The target was the UPF0102 protein RT761_00070 from Atribacterota.

Target sequence: MESTSKRIGQMGEEIASRIVTRRGKMKIIERNYRSRIGEIDIIARDRNTLVFIEVKTRAVLNAGFPEDSVTQYKQEKIRKVALYYLMSHGYNPNSIVFRFDVVSITFTGNDFAHPSIKYYKNAF

Starting binder sequence: MTLKEKVEKAFKNFLEKAEKYKKGGSKEEVLKAGEKLAFAMIDYDIDEGDAEPDFKKIHEEYLKILKEVNK

Predicted complex (target, then binder):
Amino acid sequence: MESTSKRIGQMGEEIASRIVTRRGKMKIIERNYRSRIGEIDIIARDRNTLVFIEVKTRAVLNAGFPEDSVTQYKQEKIRKVALYYLMSHGYNPNSIVFRFDVVSITFTGNDFAHPSIKYYKNAF
Amino acid sequence: MTLKEKVEKAFKNFLEKAEKYKKGGSKEEVLKAGEKLAFAMIDYDIDEGDAEPDFKKIHEEYLKILKEVNK
């Protein structure tokens, strides 16, 4: 049986992909990109913009708990991984338009059917 | 199949697994069916923006059954 934390994270990433495609109308290029220097949860295209998306998932006992921001350390790591991705795939980082978004997904109690979903465009 | 029909189908399957569980069936099958129902409701909410009145009752029964299964 998978750990509860791992299962919740998997549900969050699946919800995020649905938000990105169905509501954001973006085309997902890759999920769970892994490199030697780090990971990116979702890479998508929004028209001419390449979008690197961090998915934050948490489960809380009661609604109203404040969510945590993506730390400066995590932001810098994601930027480095994104640059690595661009160079590895033949993009010129100085000529391609790209941005960083965050999807925050919060489950309250044992209710996994009504998560709180917040999308932050250009989050960092 | 419409998103509403997917919710209704997933709900029927969830109820079926829950009844089998009461008779000694698999807890894991109930939990998996519950996840499919949860995602169907999430897909509906993402695309449609509001829950139907029938889905309020479906959601209430979903929570009730999961509470009993997870005791």

All structures and binding outcomes here were computed predictions, not measurements.

The first round made the swap Tyr62→Trp in the binder's third helix, where tyrosine rested against the target's Ala113. The swap had essentially no effect on predicted binding. Tryptophan kept that contact and also reached the target's Phe112, so a larger aromatic ring apparently fitted without adding much. The starting design remained the template, the best design so far and the basis for the next swaps.

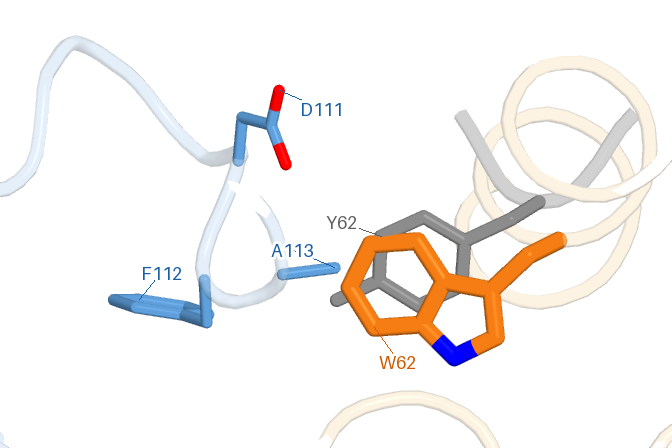
Tyr62→Trp, with the old side chain in gray, the new one in orange, and target residues Asp111, Phe112 and Ala113 in blue. Each close-up shows one of several predicted models, with close polar atoms joined by dashes; the discussion ignores those that don't recur across predictions.

Round two paired Asp43→Glu in the second helix with His59→Phe in the third. Asp43 formed salt bridges with the target's Arg18 and Arg22, while His59 packed against and hydrogen-bonded to its loop residues Asp111 and His114. Placed in the template, the pair shifted predicted binding sharply for the worse. The binder could no longer be positioned reliably. Phenylalanine cannot make histidine's hydrogen bonds, a plausible cause, although the two swaps were not separated.

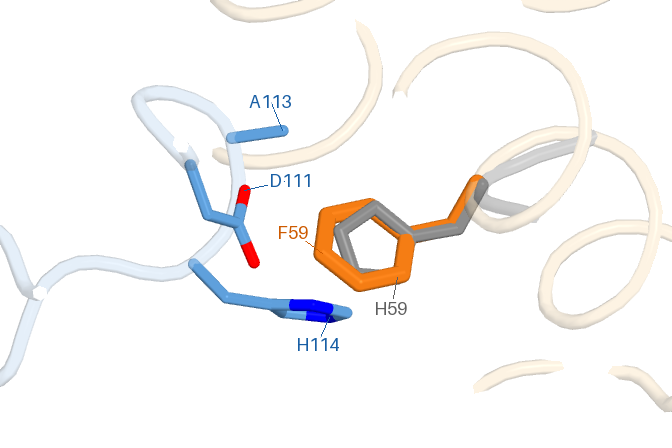
His59→Phe, with the variant overlaid on the template's pose, beside target Asp111, Ala113 and His114.

Round three tried His59→Gln alone, again replacing the partner of the target's Asp111 and His114. Carrying it, the binder was predicted to bind far worse than the template, and its placement was uncertain. Glutamine can donate and accept hydrogen bonds, so polarity alone seemed insufficient. The site probably needed polar atoms held in histidine's compact ring.

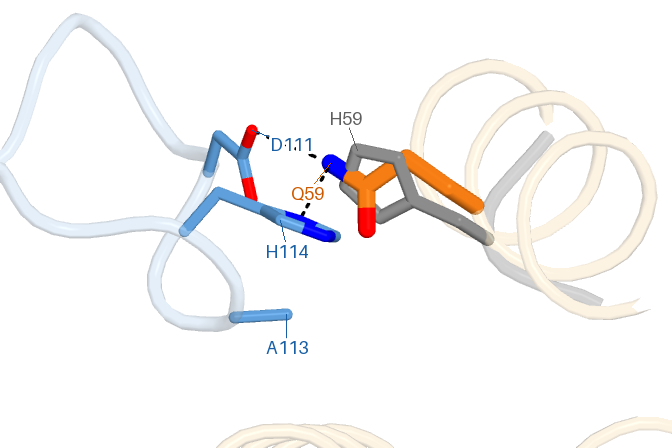
His59→Gln beside target Asp111, Ala113 and His114.

Round four combined Ile46→Tyr with His59→Leu. Ile46, in the second helix, lay against the target's Arg18, Ile19 and Arg22 and made a backbone hydrogen bond to its Arg23; His59 held the target loop. Under these swaps, the modelled interface became much weaker. No dependable arrangement emerged. Losing histidine might have been enough, so tyrosine's own effect stayed unknown.

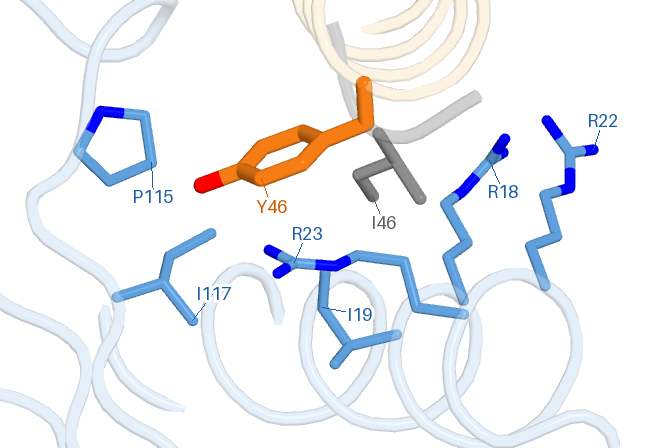
Ile46→Tyr among target Arg18, Ile19, Arg22, Arg23, Pro115 and Ile117.

In round five, Asp43→Asn removed a charge that paired with the target's Arg18 and Arg22. The variant performed on par with the template in the predictions. Asparagine still touched Arg18 but lost both salt bridges, and the binder's Phe39 lost contact with Arg18. Meanwhile, binder Asp47 gained a bridge to that arginine, and binder Glu28 and Ala38 reached target Met1 and Phe112, respectively. These gains may have offset the losses. The swap was not kept.

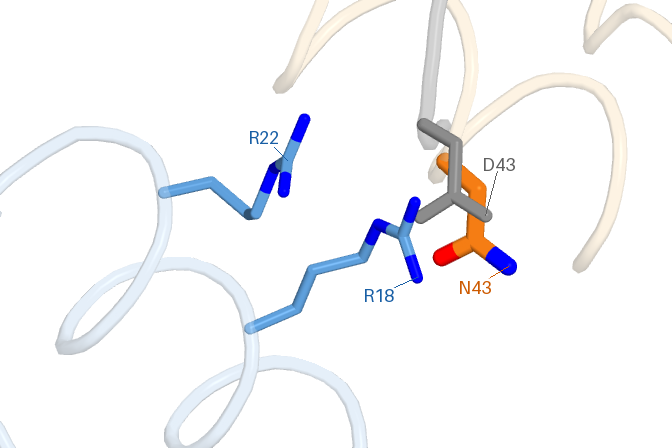
Asp43→Asn beside target Arg18 and Arg22.

Round six made Leu37→Phe and Ile42→Val in the second helix. Leu37 had no consistent target contact, whereas Ile42 touched the target's Ile15, Ala113 and Pro115. The pair was predicted to leave the binder better able to bind, and the variant became the template. Val42 gave up Ala113, which the binder's Phe37 and Met41 now touched, while binder Glu35 gained target Met11 and binder Ala38 gained target Phe112. A smaller side chain at 42 may have let the helix settle closer, but neither swap could be credited alone.

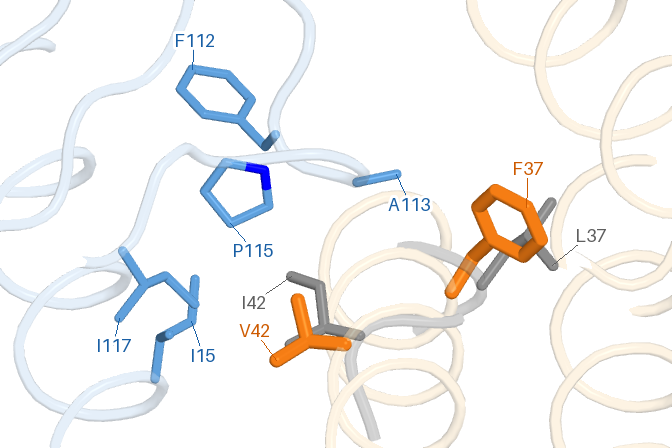
Leu37→Phe and Ile42→Val with target Ile15, Phe112, Ala113, Pro115 and Ile117.

Round seven introduced Leu31→Lys, at a second-helix position that only grazed the target's Arg7. The swap improved predicted binding and was carried forward. Lysine also only grazed Arg7, so the contacts did not explain the gain.

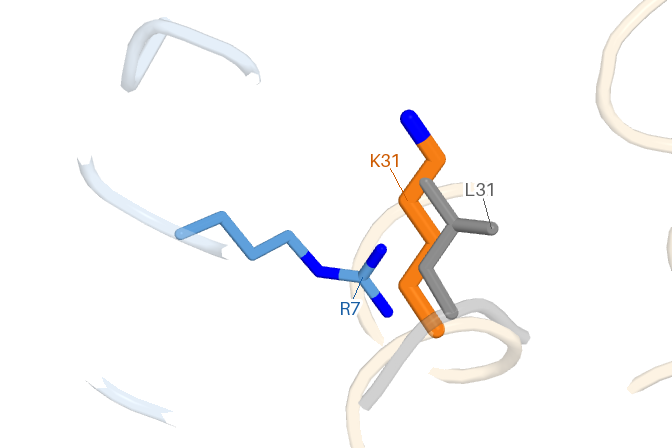
Leu31→Lys near target Arg7.

Round eight brought Leu66→Met and Asn70→Tyr to the third helix, where both old residues just brushed the target's Asn110. Placed in the template, they shifted computed binding favorably, and both were kept. Met66 lay against the target's Phe112, Tyr70 covered its Asn110 and Phe112, and the binder's Tyr62 gained a hydrogen bond to the Phe112 backbone. Together, a flexible nonpolar chain and a broad ring probably enclosed this loop more fully.

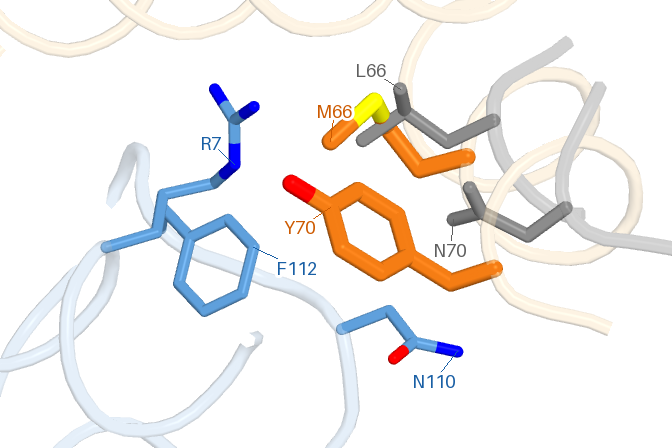
Leu66→Met and Asn70→Tyr with target Arg7, Asn110 and Phe112.

Round nine tested Phe39→Asp with Asp43→Tyr. Phe39, in the second helix, lay across the target's Met11, Glu14, Ile15 and Arg18, and Asp43 bridged its Arg18 and Arg22. Carrying both swaps, the binder was expected to bind far worse than the template. The model found no convincing placement. A likely contributor was the exchange of a large nonpolar ring for a small acid near the target's own acidic Glu14.

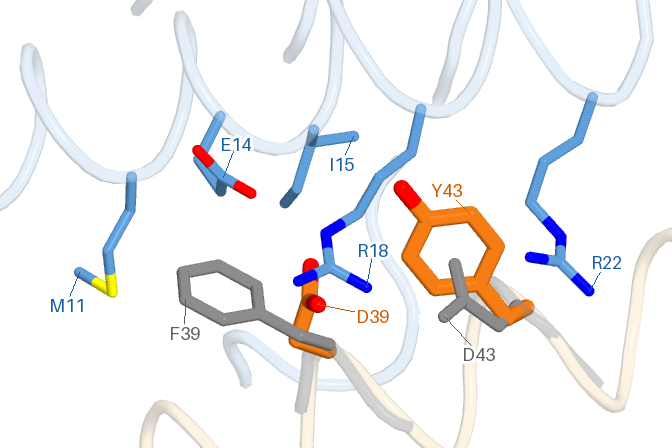
Phe39→Asp and Asp43→Tyr, overlaid on the template's pose, with target Met11, Glu14, Ile15, Arg18 and Arg22.

In round ten, Met41→Gly changed a second-helix residue that leaned on the target's Ala113. Under this swap, the predicted interface became weaker. Glycine made no lasting contact, and the binder's Ala38 lost the target's Phe112. Both the missing side chain and glycine's tendency to loosen helices could have contributed.

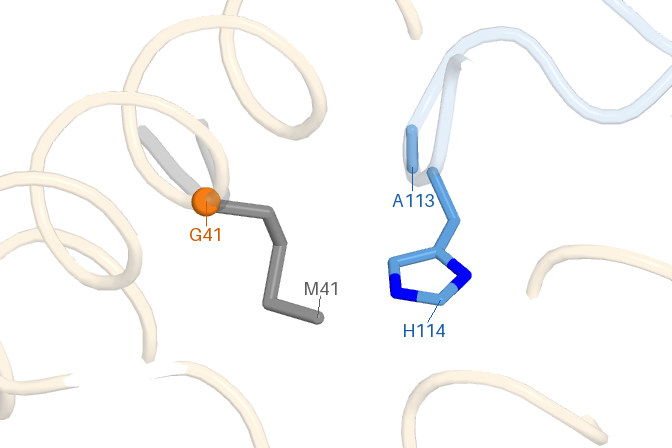
Met41→Gly beside target Ala113 and His114.

Round eleven tried Tyr62→Ile, replacing the ring that touched the target's Ala113 and hydrogen-bonded to its Phe112 backbone. In the predictions, this variant performed far worse than the template and had no well-defined binding position. Tryptophan had been tolerated in the starting design, which suggested that aromatic size and reach mattered here. Short, branched isoleucine supplied neither those nor the hydroxyl.

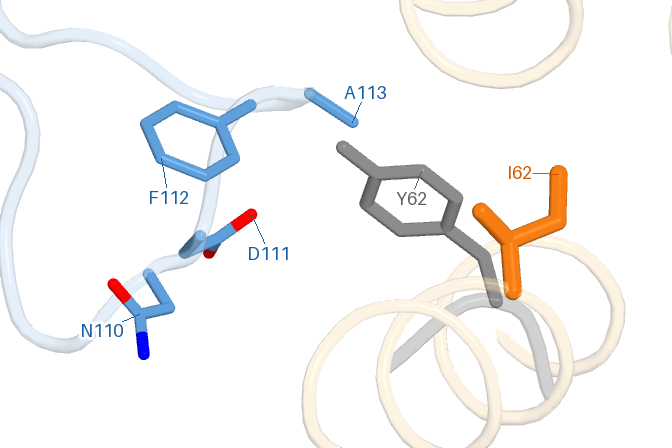
Tyr62→Ile beside target Asn110, Asp111, Phe112 and Ala113.

Round twelve joined Leu3→Phe in the first helix to Glu28→Ile in the second. Leu3 scarcely reached the target's Arg22, while Glu28 by now formed a salt bridge with its Arg7. The pair was predicted to leave the binder less able to bind. Phe3 settled against Arg22, but Ile28 made no regular contact, and the binder's Lys31 lost the packing it had acquired against Arg7. The losses around Arg7 probably outweighed the new contact.

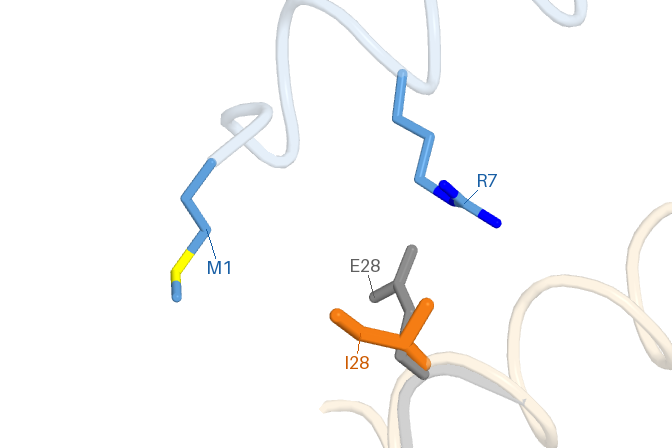
Glu28→Ile near target Met1 and Arg7.

Round thirteen made Glu28→Tyr and Val42→Met, changing an acid paired with the target's Arg7 and the valine seated on its Ile15 and Pro115. The swaps greatly weakened predicted binding. Tyr28 only skimmed Arg7, and Met42 touched the target's Pro115 and Ile117 but left Ile15. Binder Lys31 and Glu35 stopped packing against Arg7, and binder Met41 lost target Ala113. The longer methionine may have pushed the helix outward, compounding the missing salt bridge.

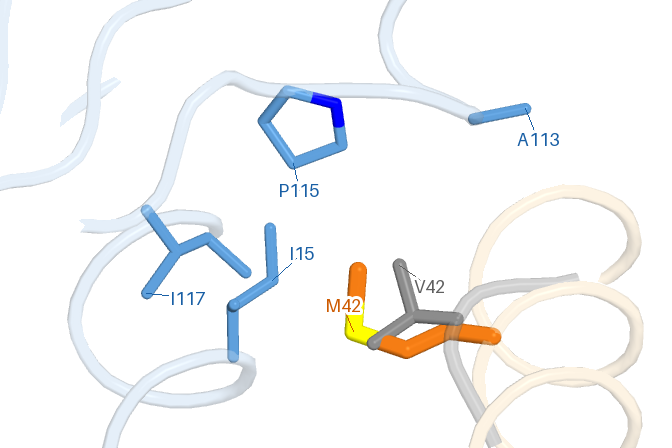
Val42→Met among target Ile15, Ala113, Pro115 and Ile117.

Round fourteen combined Phe39→Lys and Met66→Lys. Phe39 covered the target helix from Met11 to Arg18, and Met66 touched the target's Phe112. In the template, these swaps moved computed binding in a strongly unfavorable direction. The binder's position became unclear. Both put a charge where a nonpolar side chain had packed, and either might have been responsible.

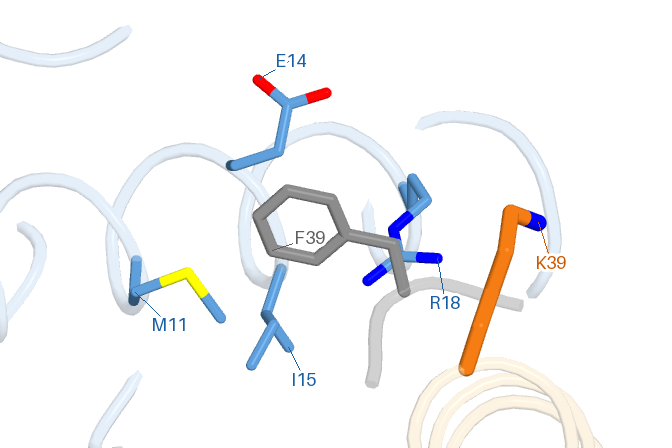
Phe39→Lys with target Met11, Glu14, Ile15 and Arg18.

Round fifteen returned to Phe39→Asp, now with Asp43→Gln, at the positions facing the target's Met11 to Arg22 stretch. With this pair, the binder was predicted to bind far worse than the template, and no trustworthy complex resulted. Since a neutral amide at 43 had been tolerated earlier, suspicion fell mainly on losing Phe39, though that swap was never tested alone.

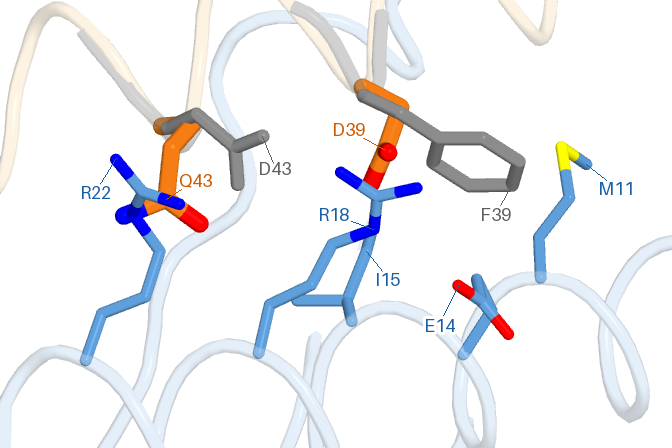
Phe39→Asp and Asp43→Gln, overlaid on the template's pose, with target Met11, Glu14, Ile15, Arg18 and Arg22.

Round sixteen paired Ile46→Trp with Tyr62→Ile. Ile46 nestled among the target's Arg18, Ile19, Arg22 and Arg23, while Tyr62 engaged its Phe112 and Ala113. Under these swaps, the modelled interface became far weaker, with no reliable geometry. Tyr62→Ile had done as much alone, so this revealed little about tryptophan.

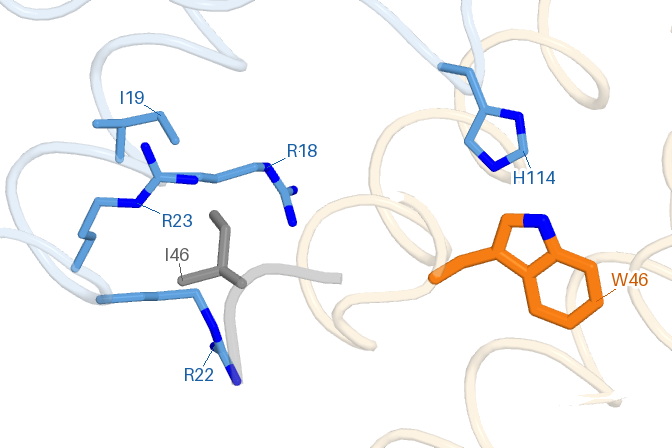
Ile46→Trp, overlaid on the template's pose, with target Arg18, Ile19, Arg22, Arg23 and His114.

Round seventeen tried Leu3→Asp and Glu35→Tyr. Leu3 lightly brushed the target's Arg22; Glu35, in the second helix, touched its Arg7 and Met11 and formed a salt bridge with Arg7. The variant's predicted performance fell far below the template's. Asp3 remained peripheral. Tyr35 kept both neighbors, hydrogen-bonded to Arg7 and reached the target's Phe112, while binder Lys31 lost its packing against Arg7. Extra contact apparently could not replace a charge pair, although aspartate might also have unsettled the first helix.

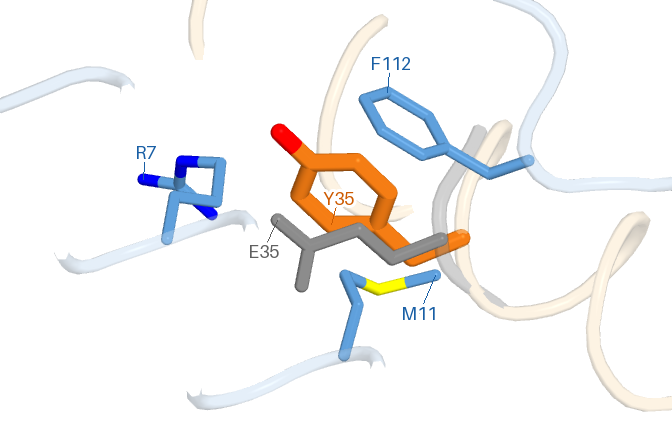
Glu35→Tyr with target Arg7, Met11 and Phe112.

Round eighteen made Ile46→Lys, at the position surrounded by the target's Ile19, Arg18, Arg22 and Arg23. The swap was expected to leave the binder much less able to bind. No credible docking emerged. Isoleucine probably suited Ile19 and the nonpolar stems of the arginines, whereas lysine brought positive charge into an already positive patch.

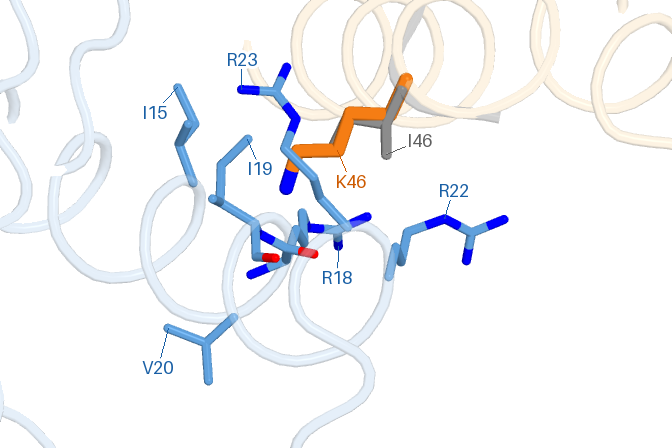
Ile46→Lys, overlaid on the template's pose, with target Ile15, Arg18, Ile19, Val20, Arg22 and Arg23.

Round nineteen tested Ala38→Arg in the second helix, where alanine sat against the target's Phe112 and Ala113. The swap severely weakened predicted binding. Arg38 hydrogen-bonded to the backbone of the target's His114 and Pro115 and packed against both and Ile117. However, the binder shifted, losing Glu28's salt bridge to target Arg7 and the packing of Lys31 and Glu35 against it. Arginine was probably too large to fit without displacing the helix.

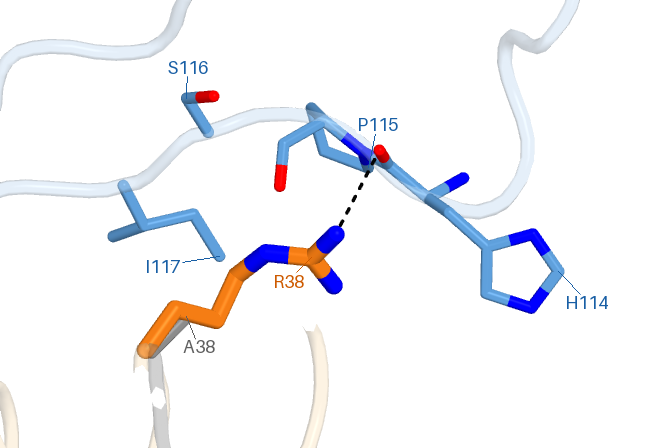
Ala38→Arg, with the old binder overlaid on the new pose, beside target His114, Pro115, Ser116 and Ile117.

The best design overall was the template from round eight, carrying Leu31→Lys, Leu37→Phe, Ile42→Val, Leu66→Met and Asn70→Tyr. It was predicted to bind far better than the start, with a confidently modelled interface.

Final binder sequence: MTLKEKVEKAFKNFLEKAEKYKKGGSKEEVKKAGEKFAFAMVDYDIDEGDAEPDFKKIHEEYLKIMKEVYK

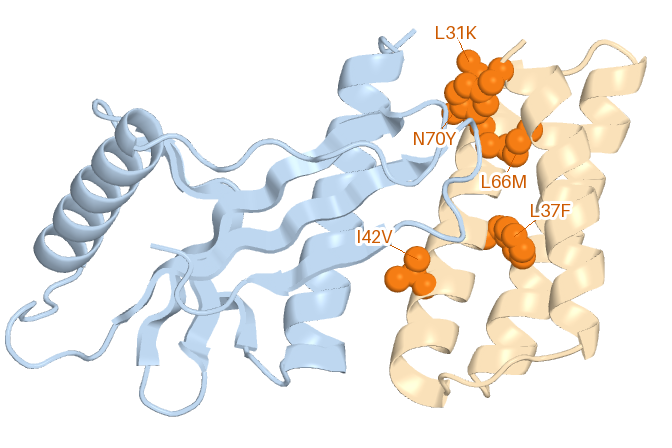
The final complex, with the target in pale blue, the binder in pale orange, and side chains that differ from the start as orange spheres.

Along the binder's second helix, the predictions favored a nonpolar center flanked by acids. Aromatic Phe39, compact Val42 and hydrophobic Ile46 covered the target's Met11, Ile15 and Ile19, while small Ala38, with Phe37 and Met41, fitted against its Ala113. On one side, binder Glu28 and Glu35 paired with target Arg7, with lysine preferred to leucine at nearby position 31. On the other, binder Asp43 and Asp47 met the target's Arg18 and Arg22 patch, though the charge at 43 was dispensable in the starting design.

Along the third helix, the predictions favored histidine at 59, an aromatic ring at 62, and Met66 together with Tyr70, all facing the target loop from Asn110 to His114. They disfavored replacing His59, or placing arginine at 38, glycine at 41, lysine at 46 or isoleucine at 62. Less directly, the paired swaps argued against a charge at 39 or 66, a long side chain at 42, and giving up the acids facing the target's Arg7 in exchange for more packing.